# Shaping an antibody against an Asp23/Gls24 stress protein

The target is an envelope stress response protein of the Asp23/Gls24 family, from Eubacteriales. Its site is largely helical, with a hydrophobic patch bordered by charged side chains and neighboring loops and strands.

Target sequence: MDVSAQSKSGRLNISEAVIGRIAQLVVRDVEGVYSMAPSPSRMRDIVLRSQRNRSILTRMNAGVAELDIYVKIKQGYRIKTVAEEIQNYVKEAVQNMTSIAVSKVNVYVQDVCVGKE

The binder is an antibody Fv, starting from: VH: QVQLVQSGGGVVQPRRSLRLSCAASGFTFDDIQDHWVRQAPGKGLEWVAVIIDLIDMEYYADSVKGRFTVSRDNSKNTLYLQMNSLRAEDTSVYYCARSVYSDDGGSDEGDGFSTWGQGTLVTVSS VL: QPVLTQPPSASGSPGQRVTISCSGSSSNFRYAKVNWYQQLPGTAPKLLIYSSDERASGVPDRFSGSKSGTSASLAISGLQSEDEAVYYCAARNFSRHFQRVFGGGTKLTVL

Binder residues carry H: for the heavy chain or L: for the light chain, and target residues have no prefix. Numbering is sequential along each chain, not by an antibody scheme. All structures and effects here come from computation, not from experiment.

At the outset, H:Leu54 and L:Phe98 rest on the target's Leu25, H:Tyr101 lies against Arg28, and CDR-L1 forms hydrogen bonds with the backbone nearby. In each round, a script mutates the parent, meaning the best design so far.

## Around Gln24 and Lys74

Round 1 tries H:Y101E + L:R30Y. This variant is predicted to engage the target less strongly than the parent does. In the parent, H:Tyr101 hydrogen bonds to Gln24 and leans on Arg28, while L:Arg30 only grazes Glu31.

The variant cannot be placed reliably, so its contacts are unknown. A glutamate might pair with Arg28, but it lacks the broad ring that tyrosine lays against that side chain. This is a plausible cost, though either mutation could be responsible. Neither is kept.

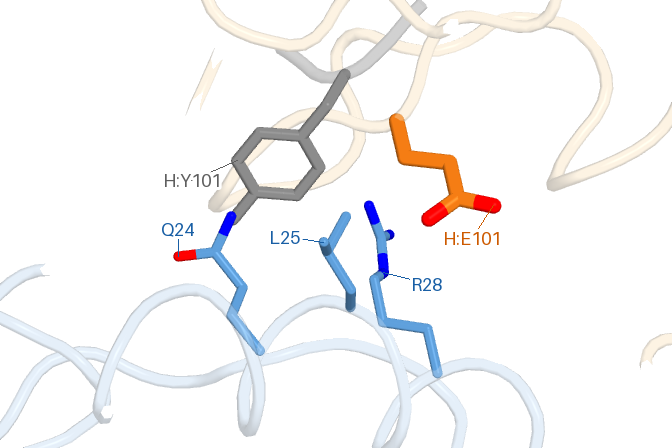
H:Y101E near Gln24, Leu25 and Arg28, with the old side chain in gray, the new one in orange and target residues in blue. Here and below, any dashes link polar atoms that lie close in one sampled model; a bond that most other predictions lack is treated as absent in the text.

In round 2, H:M57E + L:D53S leaves the binder's modelled hold on the target tighter than the parent's. H:57 makes no lasting contact as either residue. At L:53, a salt bridge to Lys74 becomes a hydrogen bond from serine.

Elsewhere, H:Asp31 gains a salt bridge to Arg28, H:Ile52 meets Leu25, and H:Tyr101 hydrogen bonds to Asp29. H:Asp111 also stops crowding Asp29, which may relieve repulsion between like charges. The credit cannot be divided between the mutations, and both go forward.

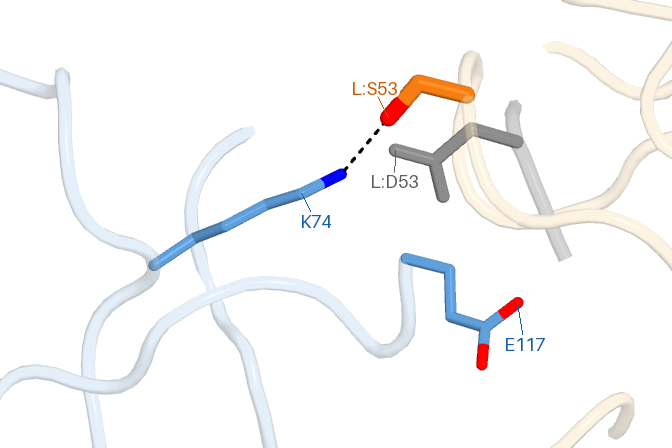
L:D53S beside the target's Lys74 and Glu117.

## The light chain at Met97 and Asp29

When L:H97N is applied in round 3, contact with the target should strengthen, according to the prediction. The histidine in CDR-L3 rests against Met97, whereas the smaller asparagine has no consistent partner in this variant. L:Lys33 gains packing against Arg28, so the loops may settle more comfortably, but the local contacts do not explain the gain. L:Asn97 joins the parent.

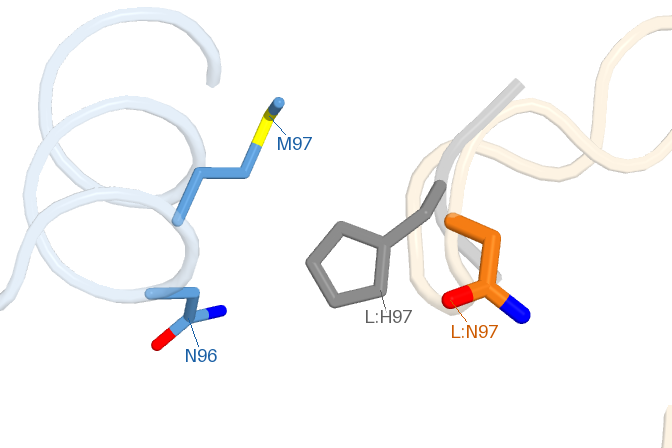
L:H97N with the target's Asn96 and Met97.

Round 4's L:A32S is expected to leave the binder about as able to bind as before. Alanine and serine both just brush Asp29 and Glu31, and the added hydroxyl finds no hydrogen bond on the target. A backbone hydrogen bond between H:Gly105 and Ser35 disappears at no evident cost. The parent keeps its alanine.

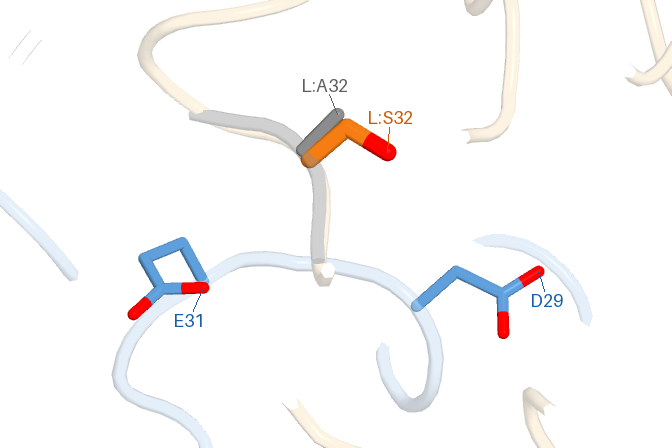
L:A32S next to the target's Asp29 and Glu31.

For L:R100H, in round 5, the model expects binding to fall sharply. L:Arg100 forms a salt bridge with Asp29, and with histidine there the antibody finds no dependable placement. Histidine is shorter and mostly uncharged at neutral pH, so it probably cannot replace that pairing. The arginine stays.

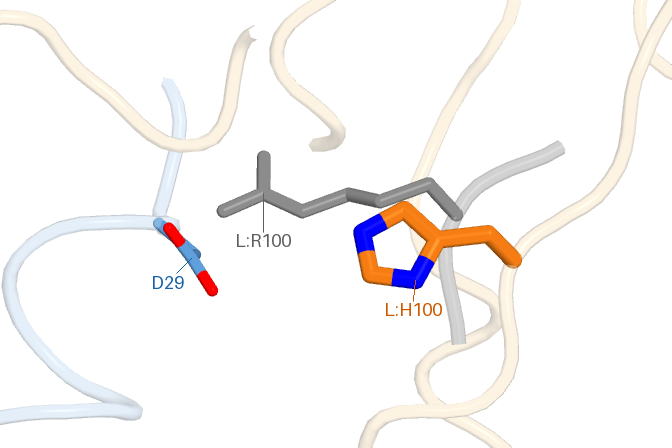
L:R100H and the target's Asp29.

Round 6 brings L:K33R, a variant predicted to engage the target far less strongly than the parent. L:Lys33 hydrogen bonds to the backbone of Arg28 and Val33, pairs its own backbone with that of Asp29, and fits against Arg28, Asp29, Val30 and Val33.

Arginine still reaches the target's backbone, now including Val30, but loses the backbone pairing and most of the packing. H:Leu54 and H:Ile55 also lose contacts with Arg21. Since the charge is unchanged, the likely problem is shape: arginine's wide, flat tip may not fit where lysine's compact amine does. Lysine is retained.

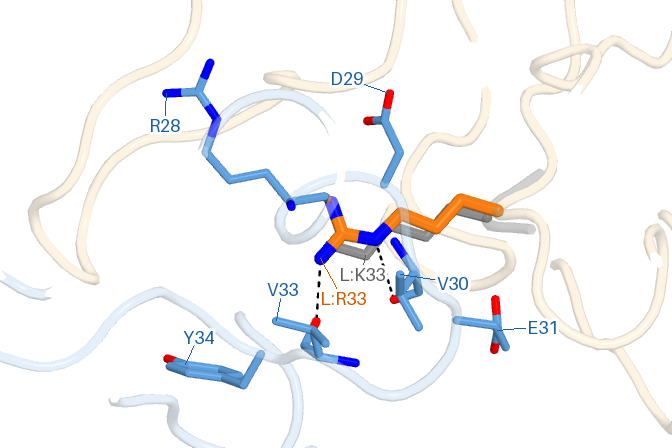
L:K33R among the target's Arg28, Asp29, Val30, Glu31, Val33 and Tyr34.

In round 7, L:R92V leaves the computed hold on the target tighter. L:Arg92 makes a salt bridge to Asp29 and a hydrogen bond to the Leu25 backbone. Valine gives up both and simply rests against Asp29, while L:Phe98 gains contact with Val26 and H:Leu54 with Gln24.

With L:Arg100 available to pair with Asp29, another bulky cation may be redundant, and removing it could let hydrophobic neighbors settle closer. L:Val92 is carried forward.

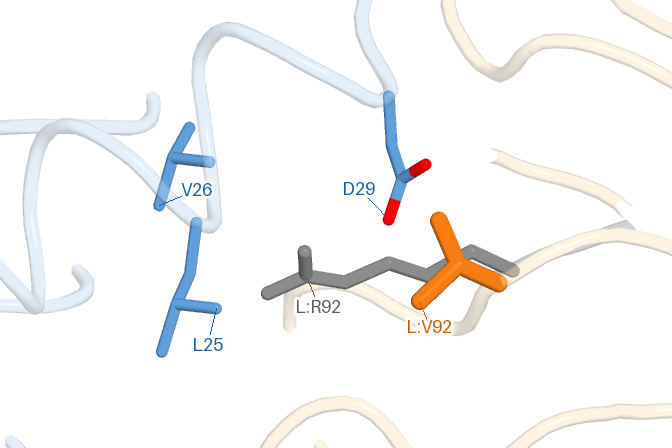
L:R92V near the target's Leu25, Val26 and Asp29.

## The Lys74 edge and the Leu25 patch

With H:D104G + L:S51R in round 8, contact with the target is expected to weaken greatly. In the parent, H:Asp104 has no regular target partner, while L:Ser51 makes a backbone hydrogen bond with Lys74. The variant has no trustworthy bound arrangement.

A large positive side chain near Lys74 could cause crowding and repulsion, and glycine could make CDR-H3 floppier. The round cannot separate these possibilities, and both mutations are dropped.

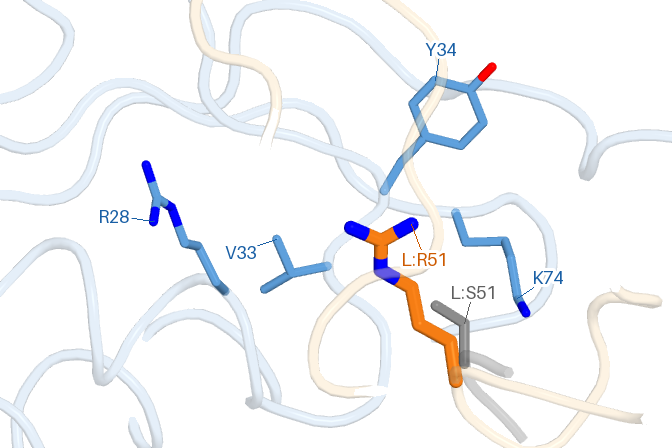
L:S51R, with the variant laid onto the parent's pose, near the target's Arg28, Val33, Tyr34 and Lys74.

Round 9's H:I52Y + L:F98L is predicted to leave the binder better able to bind. Both positions keep their partners: H:Tyr52 sits on Leu25, and L:Leu98 touches Leu25, Val26 and Met97.

Around them, H:Gln33 reaches Leu25, H:Ile55 reaches Val18, and H:Tyr101 packs against Gln24. H:Leu54 releases Gln24 and Leu25, and H:Asp31 loses its salt bridge to Arg28. One side chain grows as the other shrinks, which may distribute bulk better around Leu25. The pair enters the parent together, with neither tested alone.

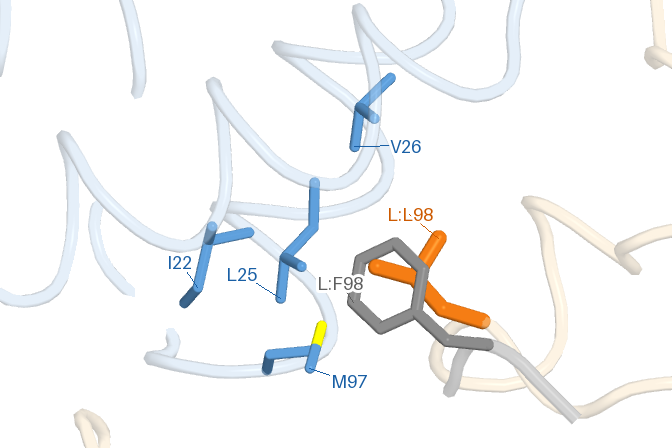
L:F98L with the target's Ile22, Leu25, Val26 and Met97.

## The surface around Tyr89

For round 10's L:N28R + L:F94I, the model expects binding to fall steeply. L:Asn28 hardly reaches Tyr89, whereas arginine lies against it and adds a salt bridge to Glu92. However, L:Phe94 spans Val26, Asp29, Val30 and Tyr89, and isoleucine retains only Tyr89. H:Gln33 also leaves Leu25.

Losing the ring's broad coverage probably outweighs the new charge pair, although the arginine may carry its own cost. The parent is unchanged.

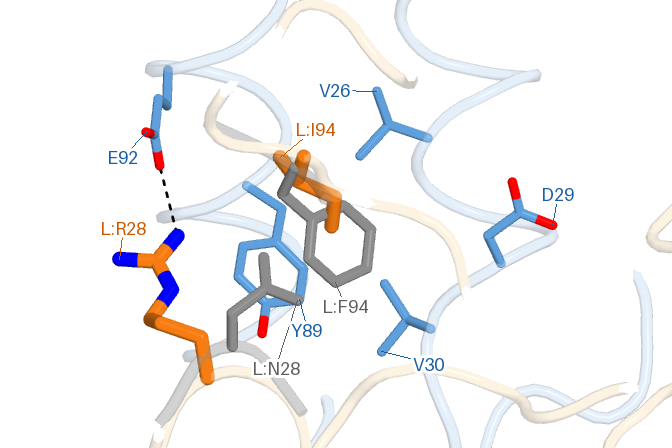
L:F94I and L:N28R with the target's Val26, Asp29, Val30, Tyr89 and Glu92.

In round 11, the H:G105A + L:Y31W variant is computed to engage the target about as strongly as the parent. H:Gly105 skims Ser35 and Met36, and alanine makes no persistent contact. Tryptophan at L:31 preserves the backbone hydrogen bond with Glu31 and the packing against Glu85 and Tyr89, while spreading onto Glu31 and Thr81.

L:Ser27 gains a backbone hydrogen bond to Tyr89, but H:Asp103 loses its bond to Gln24. These changes may offset one another, and neither mutation is adopted.

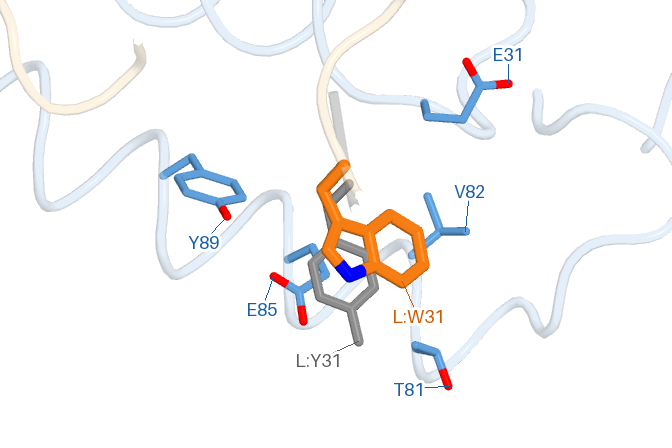
L:Y31W beside the target's Glu31, Thr81, Val82, Glu85 and Tyr89.

Round 12's L:F94M leaves the predicted hold looser than the parent's. Methionine keeps Val30 and Tyr89 but misses Val26 and Asp29. Heavy-chain contacts around Leu25 reshuffle, L:Ser53 gains a hydrogen bond to Lys74, and L:Ser95 loses one to Glu92.

Here L:94 changes alone, and the result suggests that hydrophobicity is not enough: a flexible chain seems to fill this space less well than a rigid ring. Phenylalanine remains.

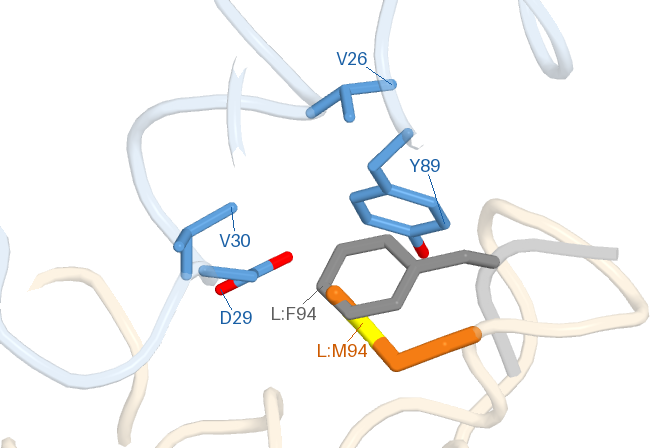
L:F94M near the target's Val26, Asp29, Val30 and Tyr89.

## The hydrophobic face and its borders

When H:I55E + L:N28F is applied in round 13, modelled contact with the target weakens greatly. H:Ile55 normally nestles against Val18, Arg21 and Ile22, while L:Asn28 sits at the fringe of Tyr89. The variant adopts a different pose, in which neither new side chain holds a contact.

Although Arg21 offers an opposite charge, glutamate probably suits this otherwise oily spot poorly. The phenylalanine may contribute too, and both mutations are discarded.

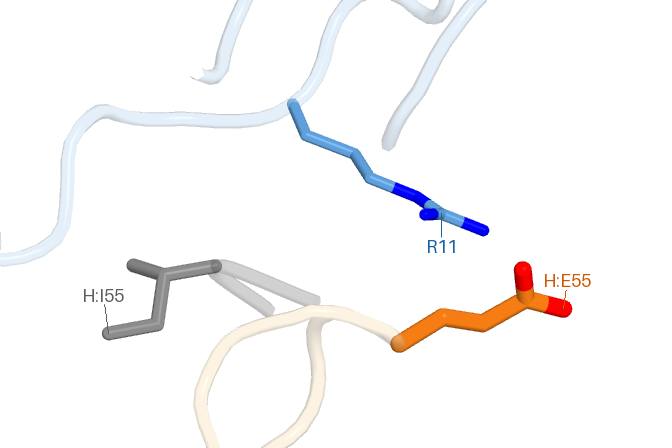
H:I55E, with the old binder laid onto the new pose and the target's Arg11 drawn.

Round 14's L:S51R + L:F94T is expected to leave the binder far less able to bind. The parent's L:Ser51 hydrogen bonds to Lys74, and L:Phe94 covers Val26, Asp29, Val30 and Tyr89. No reliable complex emerges for the variant.

Small, polar threonine is unlikely to replace the ring, and L:S51R also features in round 8's loss of a dependable pose. Both are suspects, but neither is isolated. The parent stands.

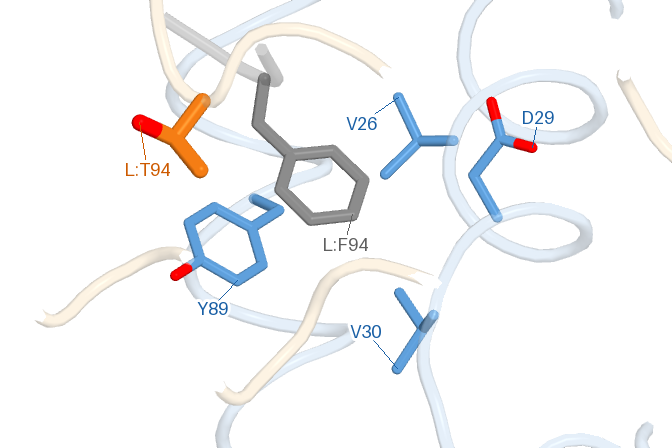
L:F94T, with the variant laid onto the parent's pose, beside the target's Val26, Asp29, Val30 and Tyr89.

For L:L98S, in round 15, the model expects a large fall in binding. Leucine touches Leu25, Val26 and Met97, whereas serine maintains none of these contacts, and the pose shifts. H:Asp31 regains its salt bridge to Arg28, but H:Gln33 slips off Leu25 and H:Ile55 off Val18.

Phenylalanine and leucine both cover this patch, so the position appears to need nonpolar bulk, which serine cannot supply. Leucine stays.

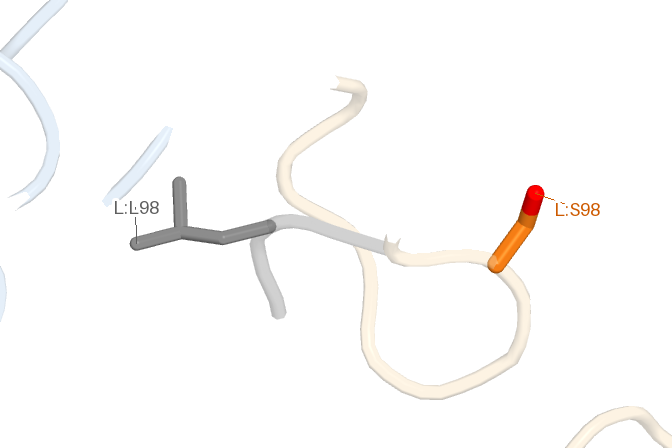
L:L98S, with the old binder laid onto the new pose and no target residue close enough to be drawn.

## What the target wants from a binder

The best design is the one from round 9, predicted to bind far better than the start. It carries H:I52Y + H:M57E + L:D53S + L:R92V + L:H97N + L:F98L.

Final sequence: VH: QVQLVQSGGGVVQPRRSLRLSCAASGFTFDDIQDHWVRQAPGKGLEWVAVIYDLIDEEYYADSVKGRFTVSRDNSKNTLYLQMNSLRAEDTSVYYCARSVYSDDGGSDEGDGFSTWGQGTLVTVSS VL: QPVLTQPPSASGSPGQRVTISCSGSSSNFRYAKVNWYQQLPGTAPKLLIYSSSERASGVPDRFSGSKSGTSASLAISGLQSEDEAVYYCAAVNFSRNLQRVFGGGTKLTVL

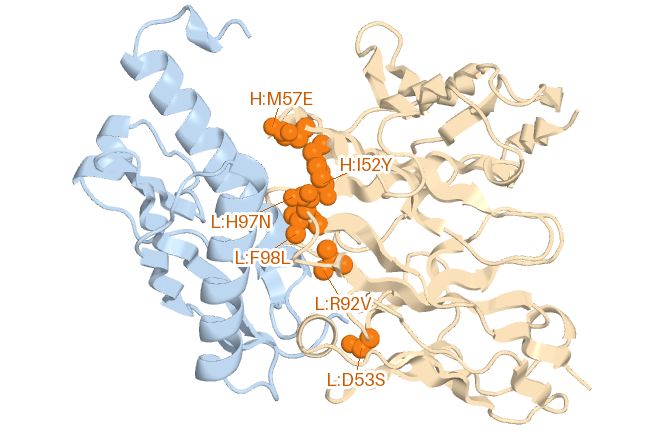
The whole final complex, with the target in pale blue, the binder in pale orange and side chains that differ from the start as orange spheres.

The predictions favor well-fitted hydrophobic side chains across the helices. The clearest cases are phenylalanine at L:94, spanning Val26, Val30 and Tyr89, and a sizable nonpolar residue such as leucine at L:98, covering Leu25, Val26 and Met97. Paired mutations give more tentative support to isoleucine at H:55 and tyrosines at H:52 and H:101.

Around Asp29, they favor precisely placed positive charges: lysine at L:33 against the target's backbone and arginine at L:100 for the salt bridge. At L:92, compact valine is preferred to another arginine, and at L:97, asparagine is preferred to histidine.

The predictions argue against small polar or charged residues on the hydrophobic patch, against treating lysine and arginine as interchangeable, and probably against a bulky cation at L:51 near Lys74. An added salt bridge is no guarantee of better predicted binding, especially when it comes with a loss of hydrophobic packing.